# Minibinder variants against an EEP domain-containing protein

The target was an EEP domain-containing protein from Fastidiosibacteraceae.

Target sequence: MFKPPQITLSCENQVKSAFVPDFFSILSWNIYKINHKDPVEFQHFIKSLQQAYNLGFYCLQEAKHSDSASFPLDDFCLHFAPNLQLKSHAYGVMTASSIMSHKAQQILSKKTEILFKTHKSSLANHYVFADNTPLIIINVHAINFNNSRIYAEEILQLHDYLANYQEAAVIIAGDFNSWNKKRNSLIHEFCCALNLTQAQFEEDKHIKRFAKHPLDLVMYRNLNCQYATAIDSRKISDHNPLLLKFRRG

Starting binder: MSLADLTPEERQLPMITFQVKLEVLIEVYAANGDDGDGDDDDDDDSDEFKAQFKRKFNAKLPRRIREARAQ

All structures and binding outcomes here were computed rather than measured.

## 1. P14V, F18M, Q19F, D39E

In the model, these mutations made the binder far less sticky, leaving no reliable pose. In the parent, binder F18 had rested against target I155, H159, L186, E189, F190 and A193, and binder Q19 had hydrogen-bonded to target D160. Methionine at 18 gave up a broad ring and phenylalanine at 19 could not keep that bond, but the four effects could not be separated.

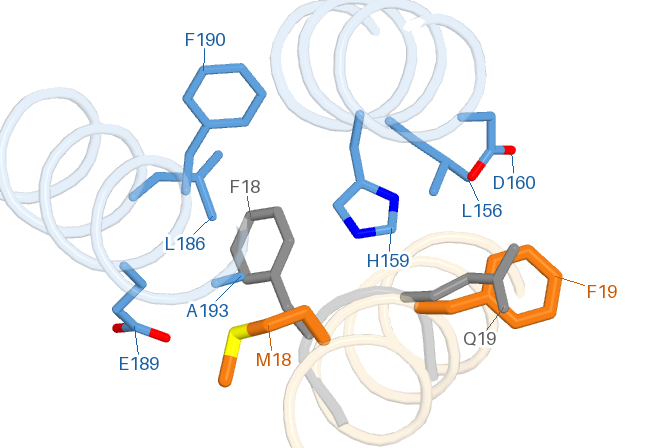
F18M and Q19F laid onto the parent's pose near target H159, D160, L186 and F190, with old side chains gray, new ones orange and target residues blue. Dashes in these pictures mark polar contacts in a single prediction; the description keeps to bonds found in a majority of the models.

## 2. D39N, D45L

This pair was predicted to be roughly binding-neutral. Binder loop residue 39 lost its hydrogen bond to target N146, while L45, like the aspartate before it, only grazed target K182. The bond to N146 appeared dispensable.

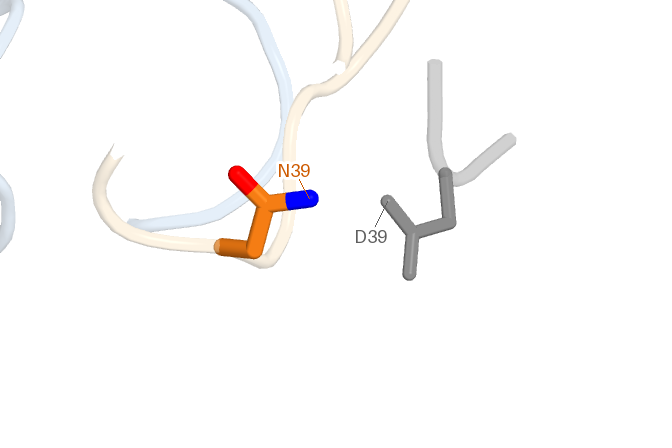
D39N, with the old binder laid onto the new pose and no target residue close enough to draw.

## 3. Q12Y, G36H

Introduced into the parent, these mutations produced no clear change in predicted binding. Y12, in the binder's first helix, leaned on target Q166 as glutamine had. Loop position 36 lost its backbone hydrogen bond to target N147, but binder D35 gained a bond to the same residue, perhaps compensating.

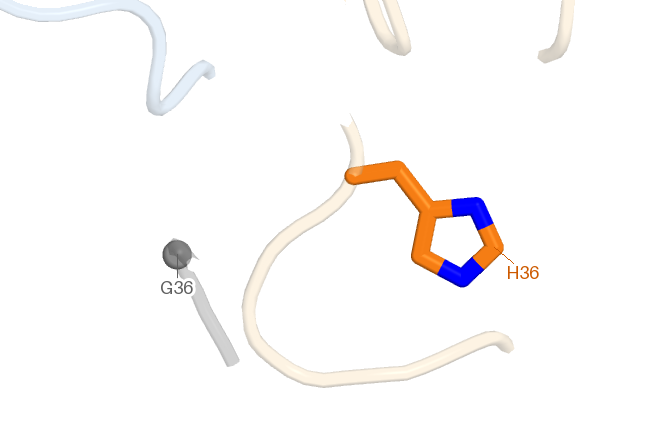
G36H, with the old binder laid onto the new pose and no target residue near enough to show.

## 4. Q19M, D37L

Following these mutations, the modelled complex showed impaired binding. Binder M19 still lay against target H159 but lacked the amide that had hydrogen-bonded to target D160. Binder D37 had only brushed target N147, so the missing bond at 19 was the likelier cause, although a backbone bond from binder D41 to target K182 also disappeared.

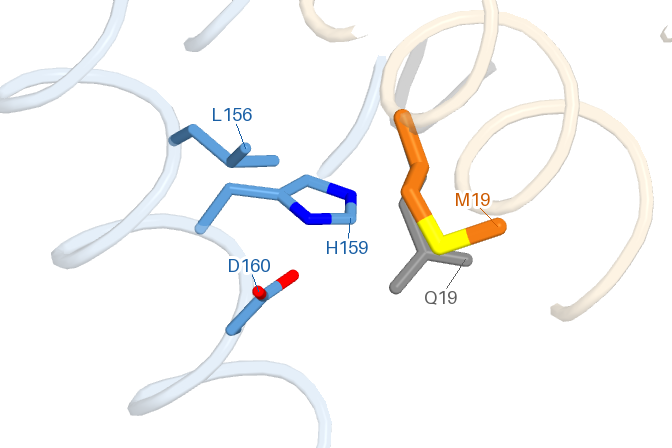
Q19M beside target L156, H159 and D160.

## 5. E23Q, K54E

This variant's predicted affinity was about the same as the parent's. Binder position 23 skimmed target L156 whether charged or neutral, and position 54, in the second helix, stayed off the interface. Binder D40 picked up a hydrogen bond to target S148 without evident benefit.

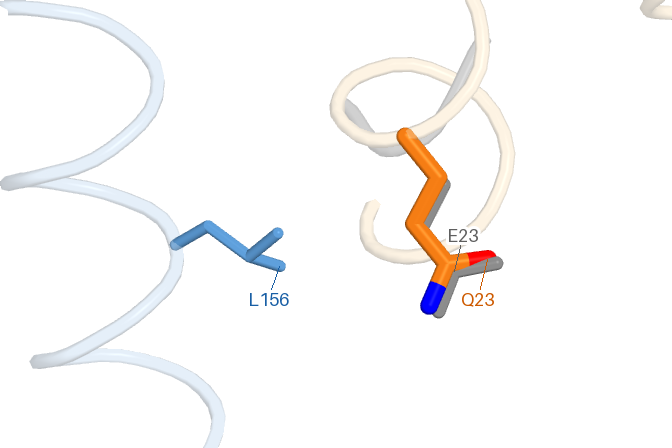
E23Q next to target L156.

## 6. F18I, K21Y, I26S, D42I

These mutations left the binder far less sticky in the prediction, with no dependable pose. Three struck the first helix's binding face. F18 lost its ring, K21 lost the charge that had paired with target E189, and I26, formerly against target R149, A152 and E153, became small and polar. Any of these could have contributed.

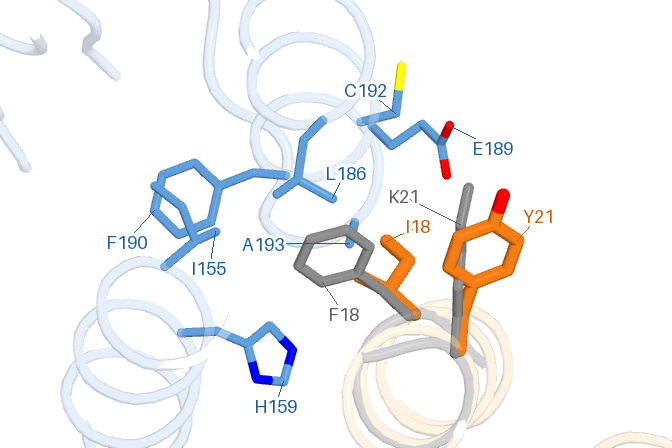
F18I and K21Y laid onto the parent's pose near target I155, H159, L186, E189 and F190.

## 7. L13Q, G36E

The calculation rated this pair essentially binding-neutral. Binder position 13 had no lasting target contact either way. E36 lost glycine's backbone bond to target N147, binder D34 and D41 lost theirs to target R149 and K182, and the salt bridge from binder D44 to K182 broke. These loop contacts seemed to contribute little.

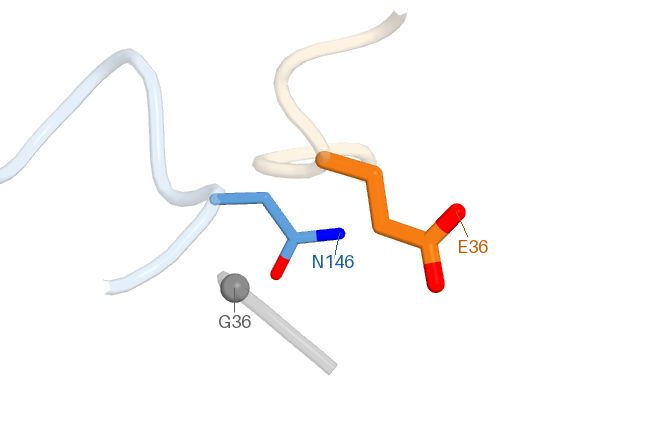
G36E near target N146, with the old binder laid onto the new pose.

## 8. Q19I, L22I, D35E, D37E

In the parent's background, this set produced a large predicted loss in binding. Binder I19 could not hydrogen-bond to target D160. I22 kept leucine's contacts with target I155, L156 and L186 and added A152, while both loop glutamates made only glancing contact. Binder M15 lost its backbone bond to target H159 and its packing against L194, and binder F18 left target I155. The two β-branched side chains may have unsettled the helix's fit.

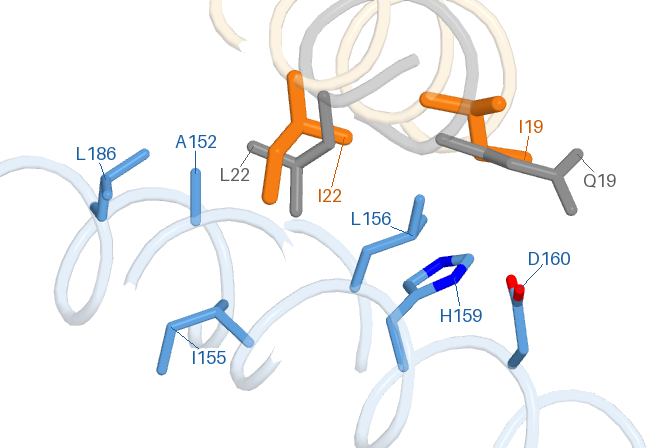
L22I and Q19I among target A152, I155, L156, H159, D160 and L186.

## 9. F18W, I26L, D41A, D44Y

After these mutations, the complex showed severely impaired predicted binding and no trustworthy pose. Tryptophan may have been too bulky for F18's site, and leucine changed the shape presented to target A152. Binder D41 also lost the carboxylate that had bonded to target S148 and N180, and D44 the one paired with target K182. No single cause was isolated.

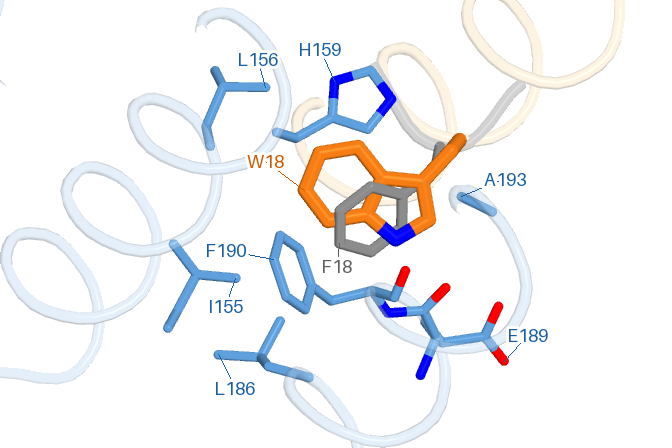
F18W with target I155, H159, L186, F190 and their neighbours.

## 10. I26L, Y29F, D39E, D44E

Computed affinity was far lower than the parent's, and no pose was convincing. Each mutation was conservative: I26L moved a branch, Y29F removed a hydroxyl from the ring lying on target S148 and R149, and both loop acids grew longer. Precise shape may have mattered here, but without a pose the contacts could not explain the loss.

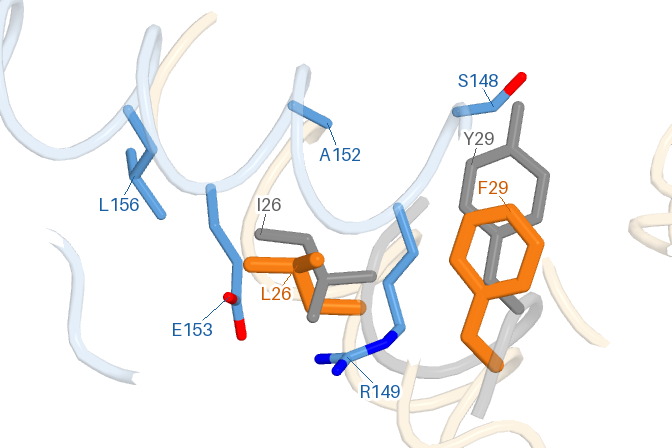
I26L and Y29F near target S148, R149, A152, E153 and L156.

## 11. F18A, D34E

This pair rendered the modelled binder much less sticky, again without a credible pose. Binder D34 had bonded to target R149 through its backbone, a contact lost harmlessly in variants 2, 3 and 7. That pointed to F18A, whose methyl group could hardly cover the hydrophobic patch around target L186 and F190, although it was not tested alone.

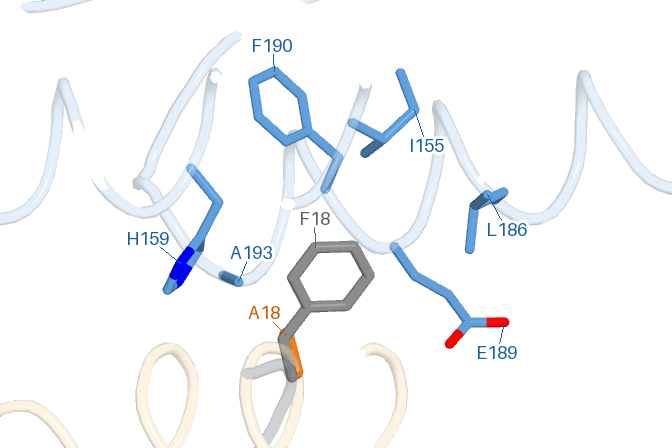
F18A laid onto the parent's pose near target I155, H159, L186, E189, F190 and A193.

## 12. F18H, K21H, I26R, D34W

This combination was a heavy predicted loss for binding and yielded no reliable pose. Binder H18 offered a smaller, polar ring to a largely hydrophobic patch. Mostly uncharged, H21 was a poor substitute for lysine opposite target E189, and R26 put a positive charge where isoleucine had touched target R149. Each was a plausible liability.

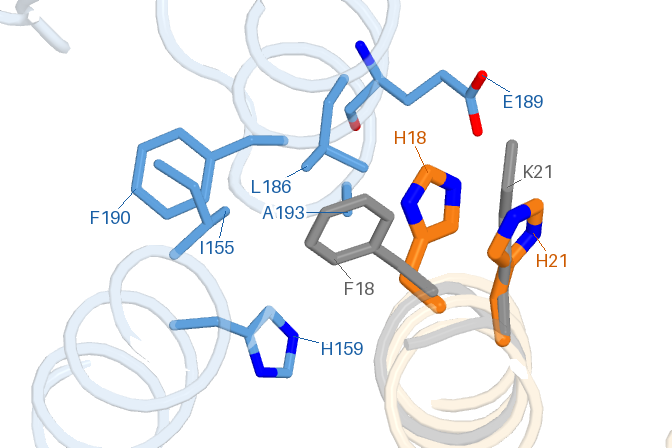
F18H and K21H laid onto the parent's pose near target H159, L186, E189 and F190.

## 13. L3N, P14R, A30K, D42G

Introduced into the parent, these mutations produced a gain in predicted binding. Near the binder's N-terminus, L3 had made no lasting contact, whereas N3 packed against target N195 and hydrogen-bonded to it. Binder K30 lay against target R149 despite their like charges, R14 only grazed target C192 and A193, and G42 lost a faint contact with target K182. The new contacts at 3 and 30 may have extended the interface, though neither was isolated. All four mutations were carried forward.

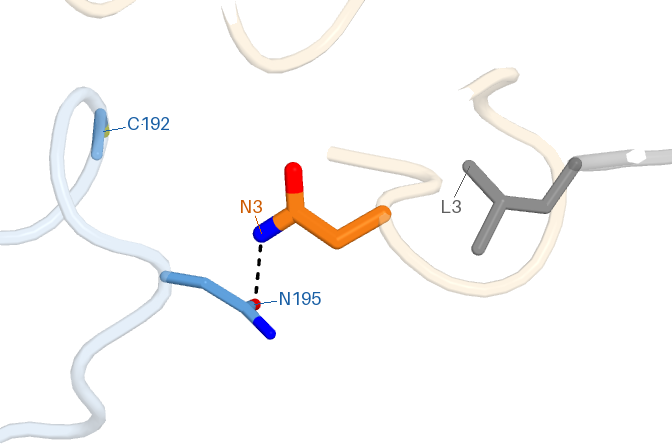
L3N near target C192 and N195, with the old binder laid onto the new pose.

## 14. D43L, N58D

With these mutations, the modelled complex showed improved binding. Neither binder position, 43 in the loop or 58 in the second helix, held a steady target contact before or after. Binder D40 gained a hydrogen bond to the backbone of target R149, while binder D44 stopped packing against target K182. Any benefit was probably indirect, perhaps through loop conformation. Both mutations joined the parent.

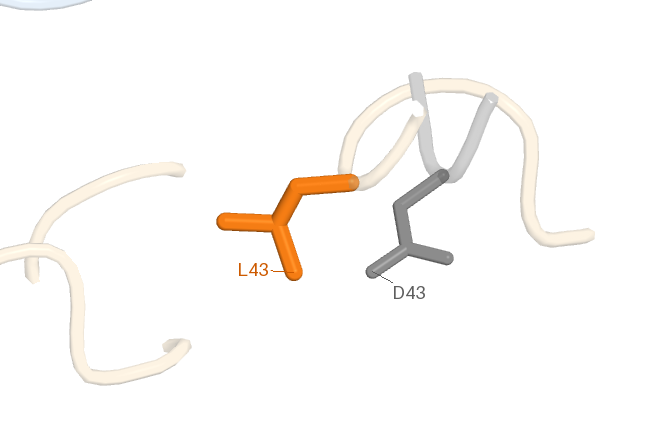
D43L, with no target residue close enough to draw.

## 15. I26M, D35E

This variant's expected affinity was far below the parent's. Binder M26 still touched target R149, A152 and E153, but E35 lost the backbone bond that D35 had been making to target K111. Binder K30 and D34 no longer packed against R149, and binder Q19 stopped packing against target H159. Either the flexible methionine or the longer acid could have disturbed the fit. The parent was retained.

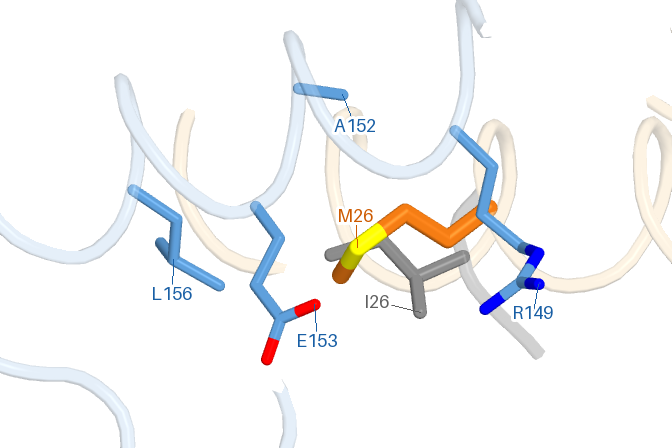
I26M against target R149, A152, E153 and L156.

## 16. The best design and what the predictions favor

Variant 14 was best overall, with a confidently modelled interface and far better predicted binding than the start. It carried L3N, P14R, A30K, D42G, D43L and N58D.

Final binder: MSNADLTPEERQLRMITFQVKLEVLIEVYKANGDDGDGDDDGLDDSDEFKAQFKRKFDAKLPRRIREARAQ

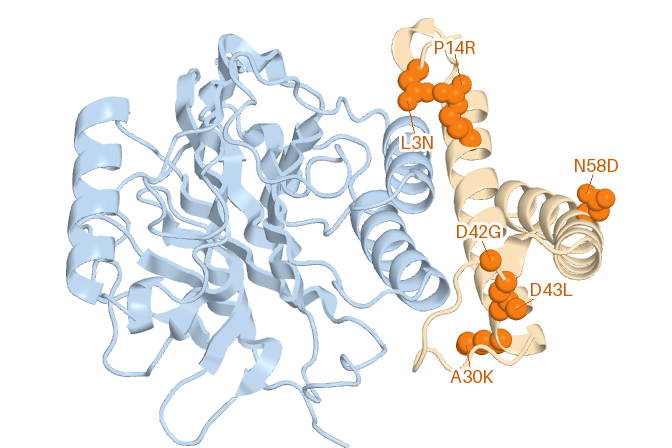
The final complex, with the target pale blue, the binder pale orange and side chains differing from the start as orange spheres.

The predictions favored keeping the core of the binder's first helix: hydrophobic M15 against target A163 and L194, aromatic F18 on the patch around target L186 and F190, aliphatic L22 against target I155 and L156, and branched I26 over target A152. Around that core, they favored Q19's amide for target D160, K21's positive charge for target E189, and Y29's ring against target S148 and R149.

The binder's acidic loop supplied hydrogen bonds around target N146 to R149, but it tolerated changes at 36, asparagine at 39 and the loss of several bonds. Both gains came from grouped mutations outside the core, and the first included a small polar residue at binder position 3 that reached target C192 and N195.

The changes to avoid, on these predictions, were replacing binder F18 or I26, making Q19 hydrophobic, and lengthening D35 or D39 to glutamate. Every variant with such a change fared worse, although each also carried other mutations.